Engineer: The target is a winged helix-turn-helix domain-containing protein from Microbacterium.

Target sequence: MPVYAVPSLSPEVERAINVLGANAARLAVLGFIARHPGSLVSEIAEGTGLAVGTVKIHVSALTALEVLDPDPAVSVPYADRRGRHTRYTARVDALTAHYRDLGKLLGLTK

Starting minibinder: MSKLEVDALIDVAVEAVAEVAAEYGGASFSDVRRVAERLGVSAEEVREWLDSDRDPEDEEYREAYYRFLEERGDEAVEAAKEVLQ

This is the structural model for those sequences.
């Protein structure tokens, strides 16, 4: 039986899908943070109606995808972060670039 | 381990997967569950955590998280590397 090929997308497009096209919960989390810079996980959970564990999955993934700026930064040693609650801000420049990459794929340059 | 400590240890697994998964487009729940299981947490405990309303700013919870990060963080990262390869 032949195995059907899965289309190969560029790494830029695949990353944009993981940011913007992964699922509704991730997009809701991202949208809340974009409108409420410096949000705590508890504030995001309340604002989106999502469980805290679910929010933590998504903010962790979005931080790894470099579309959120945690404060304090992940590069700060944990001993120096221990007395602070992490607040998240969306990187609008990164989101804009991902949106443009998807637009290019879809031919939305008109 | 207490329920609070279990939840904190799952958070350490989330951090480890996120660190390793940066080149793979971020953490997934399946990867977090697999890493947490390697740290001794049951799949049911991870599912309960996913839907939990554990206060992430609670001081007792945060202290457990940072203690586990210090004590088991390297183990979690190694588990994440195995899960994600």

All structures and outcomes here are predictions, not measurements.

The first trial makes Leu50→Asp and Glu57→Lys in the binder. Leu50, in helix 3, rests against the target's Gly53 and Thr54, and loop residue Glu57 against its Leu40 and His85. What happens?

Analyst: The pair is predicted to be very harmful, so the starting design remains the template for further substitutions. No reliable binding pose emerges. Burying a carboxylate or reversing the loop residue's charge could each be responsible.

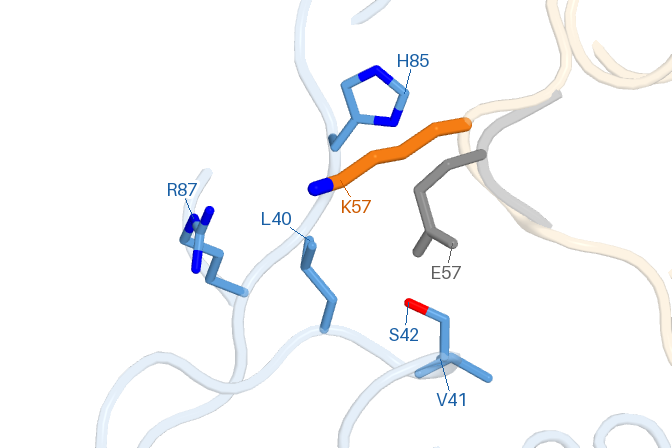
Glu57→Lys overlaid on the earlier pose, with the old side chain gray, the new one orange, and target residues including Leu40 and His85 blue. The close-ups each come from a single predicted structure, whose polar contacts are dashed; the description keeps to bonds found in a majority of the models.

Engineer: What about Val6→Gln and Pro56→Asp? Val6, in helix 1, has no lasting target contact, while Pro56, in the loop, touches target Val41, Ser42 and Val52.

Analyst: They are predicted to be helpful, and both enter the template. Gln6 stays out of contact, but Asp56 forms a salt bridge with target Lys56. That charge pairing is a plausible reason, though neither substitution is tried alone.

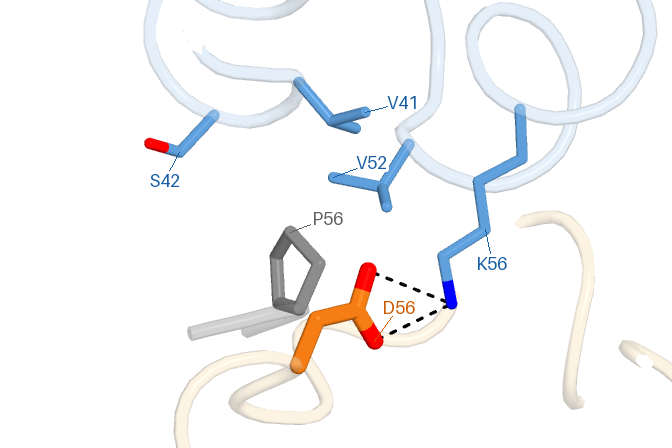
Pro56→Asp with target Val41, Ser42, Val52 and Lys56.

Engineer: Binder Val14, in helix 1, leans on target Ile57. How does Val14→Leu fare?

Analyst: It is predicted to be harmless, with no gain, so the template stands. Leu14 meets target Lys56 and Ser60 instead. Binder Leu50 gains backbone hydrogen bonds to target Thr54, while helix 1 loses contacts at positions 15, 18 and 22. These shifts may cancel out.

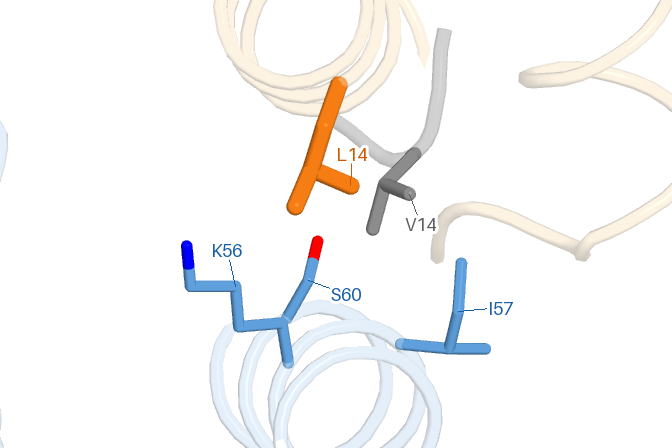
Val14→Leu beside target Lys56, Ile57 and Ser60.

Engineer: And Val14→Ala, shortening that same side chain, with Tyr24→Phe? Tyr24, also in helix 1, just grazes target Asn18.

Analyst: This trial is predicted to be severely harmful and yields no dependable pose. Alanine may be too small to cover target Ile57, but the loss of the tyrosine hydroxyl could also matter.

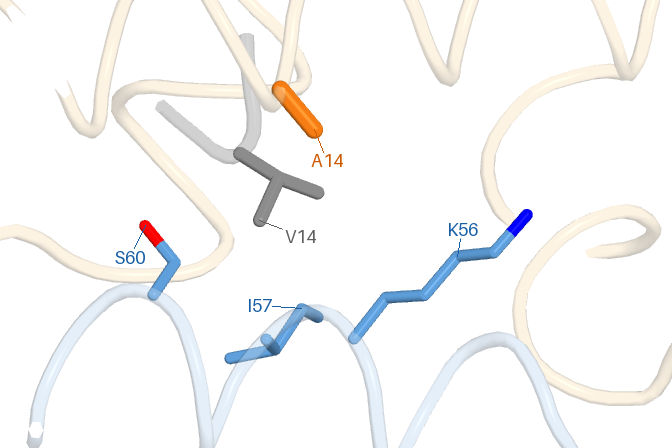
Val14→Ala with target Lys56, Ile57 and Ser60.

Engineer: In binder helix 4, Glu63 makes a salt bridge with target Arg82. What does Glu63→Ser do?

Analyst: The substitution is predicted to be harmless, though it isn't carried forward. Ser63 lies against target Tyr78, and the salt bridge appears dispensable.

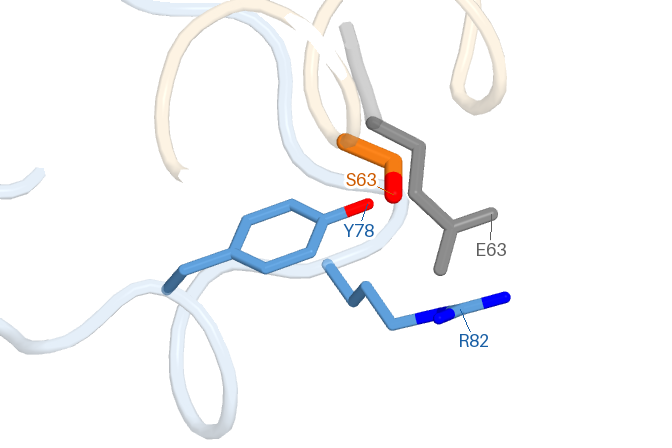
Glu63→Ser near target Tyr78 and Arg82.

Engineer: The same helix takes Glu59→Gln and Arg62→Ile. Glu59 brushes target Tyr78, Arg82 and Gly83. Arg62 hydrogen-bonds to the backbone of target Arg84, close to the like charge of target Arg81.

Analyst: Together they are predicted to be harmful. Gln59 keeps the light contacts, but Ile62 has no steady partner, and binder Glu63 loses its salt bridge. Arginine's hydrogen bond may be worth more than relief from charge repulsion.

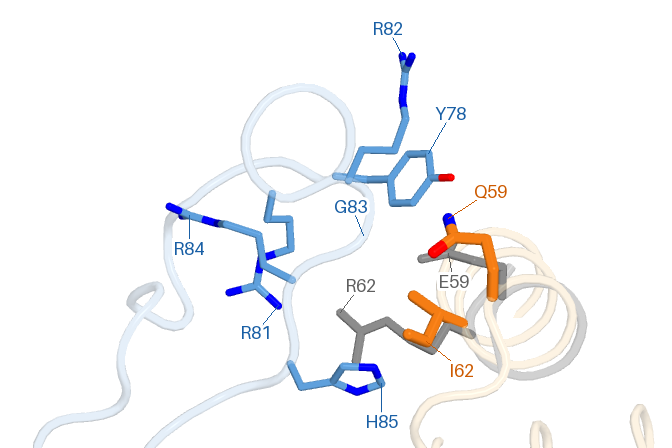
Arg62→Ile and Glu59→Gln with target Tyr78, Arg81, Arg82 and Arg84.

Engineer: Next come Glu15→Asp and Asp53→Asn. Glu15, in helix 1, hydrogen-bonds to target Ser60, and loop residue Asp53 has no stable contact.

Analyst: These are predicted to be helpful, and the template takes both. Asp15 keeps the bond, and Asn53 adds one to the backbone of target Val52, perhaps because an amide can donate hydrogen bonds where a carboxylate cannot. Contacts with target Asn18, Val41 and Ser42 also appear. The credit belongs to the pair.

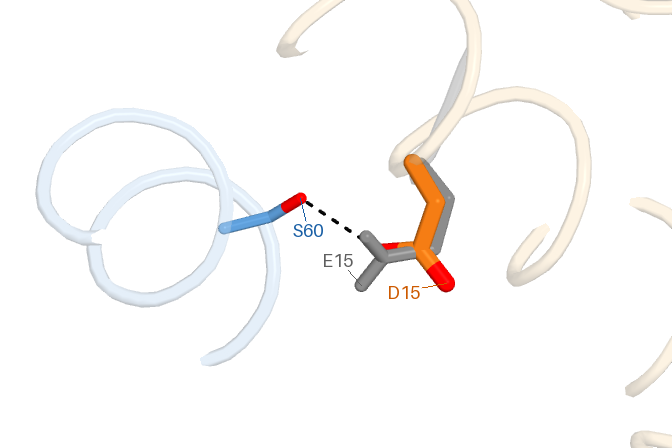
Glu15→Asp beside target Ser60.

Engineer: How about Ala22→Met in helix 1, with Glu63→Asp? Ala22 sits against target Ala64, and Glu63 now against target Tyr78.

Analyst: That combination is predicted to be harmful. Met22 still meets Ala64, but Asp63 only skims target Tyr78 and Arg82, and the binder loop loses contacts with target Val41 and Ser42. Shortening alone seems an unlikely explanation, since serine is tolerated at 63 in an earlier template.

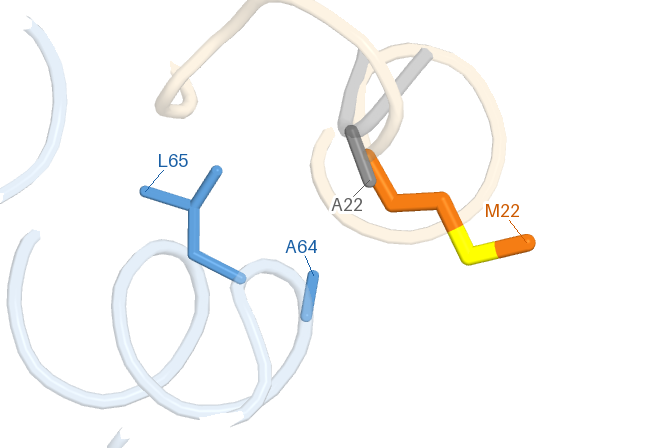
Ala22→Met with target Ala64 and Leu65.

Engineer: Then Glu59→Asp and Tyr66→Leu, in helix 4? Glu59 now hydrogen-bonds to target Tyr78. Tyr66 lies against target Tyr78 and Arg81, hydrogen-bonding to the latter.

Analyst: The effect is predicted to be strongly harmful. Asp59 falls out of contact, and Leu66 touches target Tyr78 and Arg82 but no longer Arg81. Losing two hydrogen bonds and an aromatic face probably loosens this patch in the model.

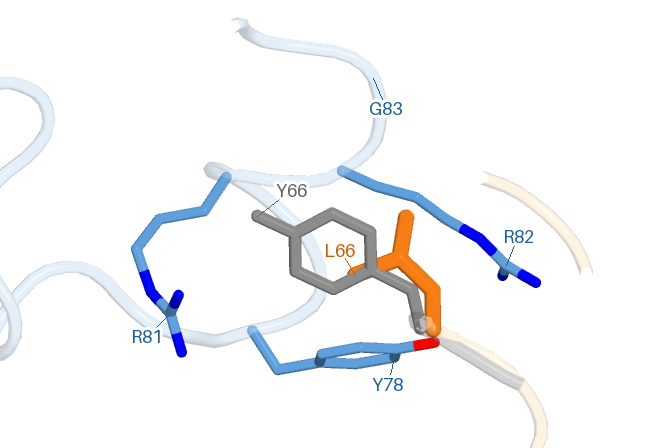
Tyr66→Leu among target Tyr78, Arg81, Arg82 and Gly83.

Engineer: Ser52, in the binder loop, shares a backbone-to-backbone hydrogen bond with target Val52. What follows from Ser52→Tyr?

Analyst: On its own it is predicted to be very harmful, leaving no trustworthy pose. A bulky ring may prevent the close approach or loop shape that backbone pairing needs.

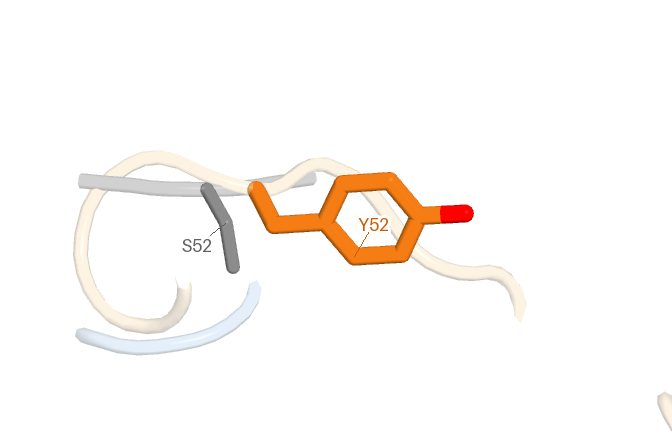
Ser52→Tyr, with no target residue near enough to draw.

Engineer: Consider Leu50→Thr with Asn53→Val. Binder Leu50 contacts target Thr54, and Asn53 bonds to the backbone of target Val52.

Analyst: They are predicted to be harmful. Thr50 makes a backbone hydrogen bond with target Gly53, but Val53 hardly reaches Val52. Valine's side chain cannot hydrogen-bond and threonine offers less nonpolar surface than leucine, so either could contribute.

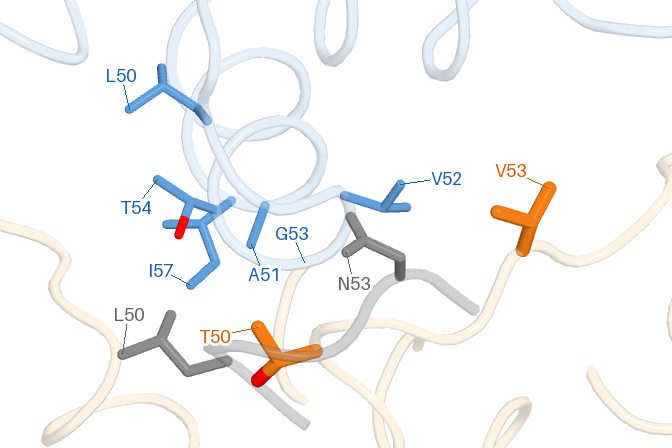
Leu50→Thr and Asn53→Val with target Val52, Gly53 and Thr54.

Engineer: What of Ala22→Gln and Arg54→Leu? Ala22 touches target Ala64, while loop residue Arg54 only grazes target Val52.

Analyst: Both together are predicted to be harmless, and the template is unchanged. Gln22 retains the Ala64 contact and Leu54 settles against Val52. Position 22 apparently has some room, unless opposing effects cancel.

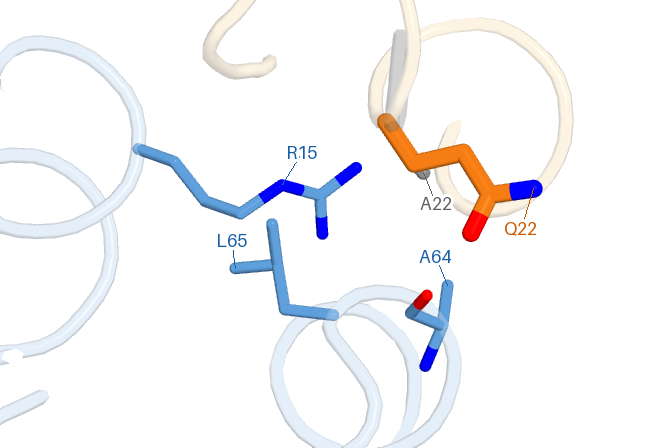
Ala22→Gln near target Arg15, Ala64 and Leu65.

Engineer: And Ala18→Pro with Leu50→Arg? Ala18, in helix 1, rests on target Ser60, and binder Leu50 on target Thr54.

Analyst: This pairing is predicted to be highly harmful. Pro18 still meets Ser60 and Arg50 pairs its backbone with Thr54, but contacts with target Asn18, Val41 and Ala64 go, and binder Arg54 nears the like-charged target Lys56. Proline may distort the helix, and extra positive charge may suit this basic surface poorly.

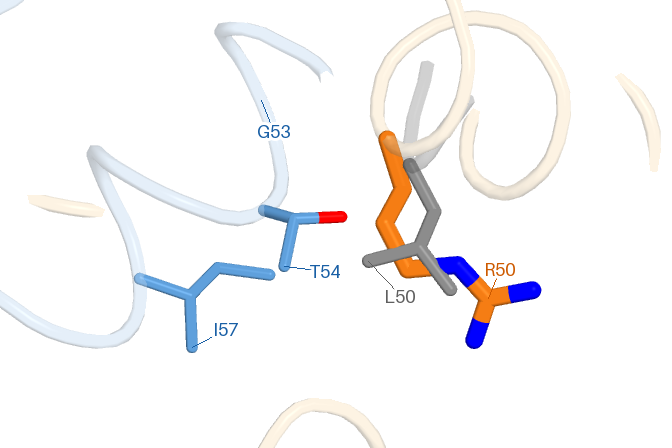
Leu50→Arg with target Gly53, Thr54 and Ile57.

Engineer: Another trial combines Asp11→Asn and Asn53→Ile. Asp11, in helix 1, forms a salt bridge with target Lys56, and Asn53 has its bond to target Val52.

Analyst: The result is predicted to be harmful. Asn11 scarcely touches Lys56, and Ile53 has no steady contact. Two polar interactions vanish at once, and either loss might explain it.

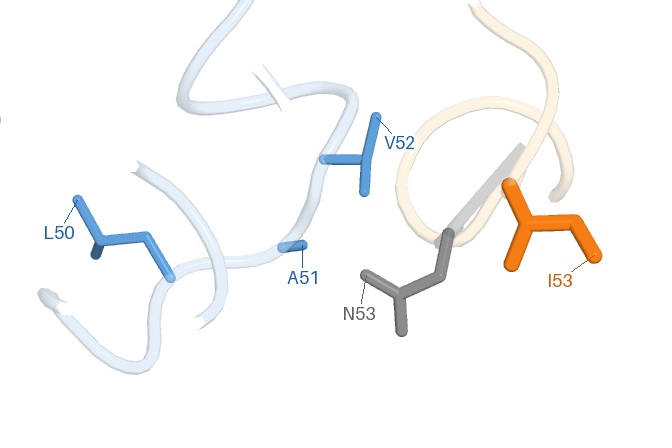
Asn53→Ile near target Leu50, Ala51 and Val52.

Engineer: What does Arg54→Phe do alone, where the arginine just brushes target Val52?

Analyst: It is predicted to be helpful and joins the template. Phe54 lies against both target Val52 and Lys56, although hydrogen bonds to target Asn18 and Ser42 are lost elsewhere. The ring probably covers the valine and the lysine's hydrocarbon stem. Leucine also removes the charge, yet reaches only Val52 and brings no gain in its paired trial, so broader coverage seems to matter.

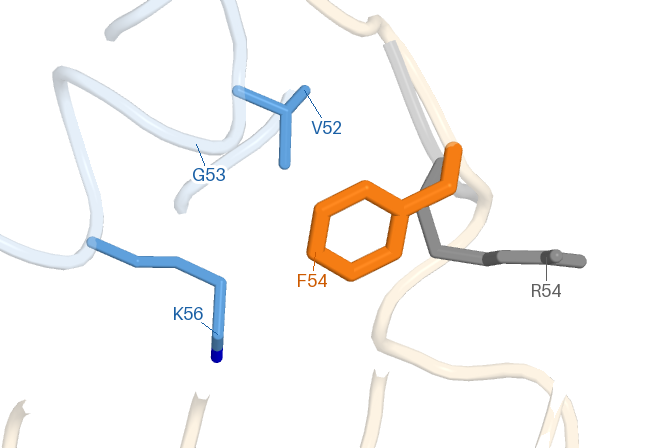
Arg54→Phe with target Val52, Gly53 and Lys56.

Engineer: How do Asp15→Thr and Ser52→Trp fare? Asp15 hydrogen-bonds to target Ser60, and Ser52 now pairs its backbone with target Val52 and Gly53.

Analyst: They are predicted to be harmful. Thr15 loses contact, and Trp52 merely skims target Ala51, Val52 and Gly53. As with tyrosine, bulk at 52 may disrupt backbone pairing, though the lost Ser60 bond could share the blame.

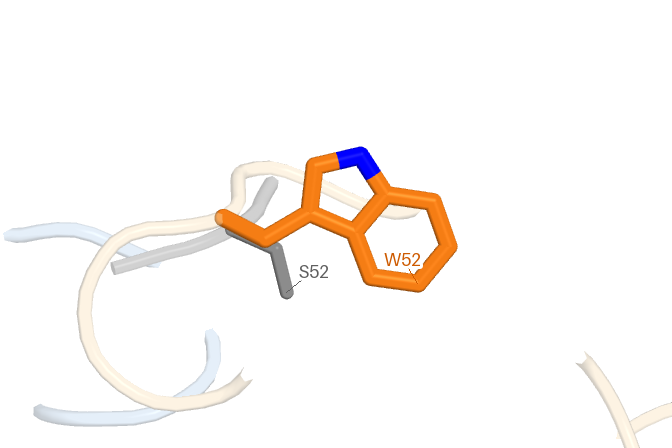
Ser52→Trp, with no target residue within drawing range.

Engineer: And Glu57→Ser with Arg62→Tyr? Glu57 touches target His85. Arg62 rests on target Tyr78 and bonds to the backbones of target Arg81 and Arg84.

Analyst: This pair is also predicted to be harmful. Ser57 keeps the His85 contact and adds a backbone hydrogen bond to it. Tyr62 meets Tyr78 and His85 but lacks arginine's bonds, which suggests that packing does not replace them.

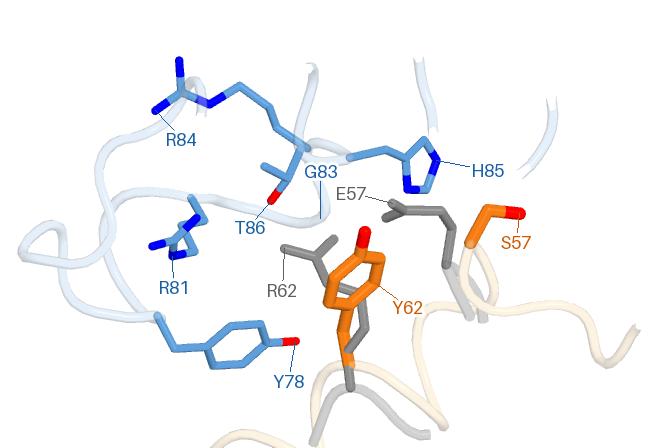
Arg62→Tyr and Glu57→Ser with target Tyr78, Arg81, Arg84 and His85.

Engineer: What about Asp15→Ser and Asp56→Glu? Asp15 bonds to target Ser60, while Asp56 touches target Val41 and forms a salt bridge with target Lys56.

Analyst: The substitutions are predicted to be harmful. Glu56 keeps those contacts and adds target Val52, whereas Ser15 has no steady partner. Serine, like threonine, may be a poor stand-in for the carboxylate at 15, though a cost from the longer glutamate cannot be excluded.

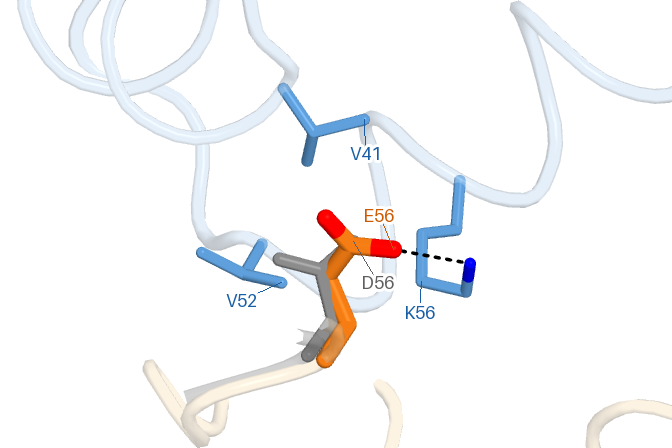
Asp56→Glu with target Val41, Val52 and Lys56.

Engineer: Which design is best overall?

Analyst: The template carrying Val6→Gln, Glu15→Asp, Asp53→Asn, Arg54→Phe and Pro56→Asp. It is predicted to be far better than the start, with a confidently modelled interface.

Final sequence: MSKLEQDALIDVAVDAVAEVAAEYGGASFSDVRRVAERLGVSAEEVREWLDSNFDDEDEEYREAYYRFLEERGDEAVEAAKEVLQ

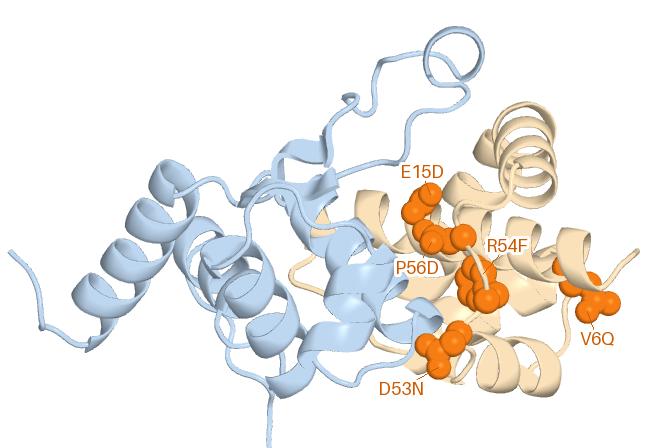
The final complex, with the target pale blue, the binder pale orange, and side chains that differ from the start as orange spheres.

Engineer: So what does this target want from a binder?

Analyst: The predictions favor a binder loop fitted closely to the target's stretch from Val52 to Lys56. That means a small serine at 52 for backbone pairing, a hydrogen-bonding asparagine at 53, an aromatic ring at 54 and aspartate at 56, which joins binder Asp11 in pairing with target Lys56. The evidence is cleanest at 52 and 54, where single substitutions isolate the effect.

Beside the loop, they favor nonpolar Val14, Trp49 and Leu50 around target Ile57, an acid at 15 for target Ser60, and alanines at 18 and 22 along the same target helix. In helix 4, Arg62 and Tyr66 combine contact with target Tyr78 and hydrogen bonds nearby, while position 63 can do without its salt bridge.

The predictions argue against bulk at binder position 52. Less certainly, because the substitutions come in pairs, they also disfavor charge at 50, branched nonpolar residues at 53, alanine at 14, proline at 18, removing the acids at 11 and 15, and replacing Arg62 or Tyr66.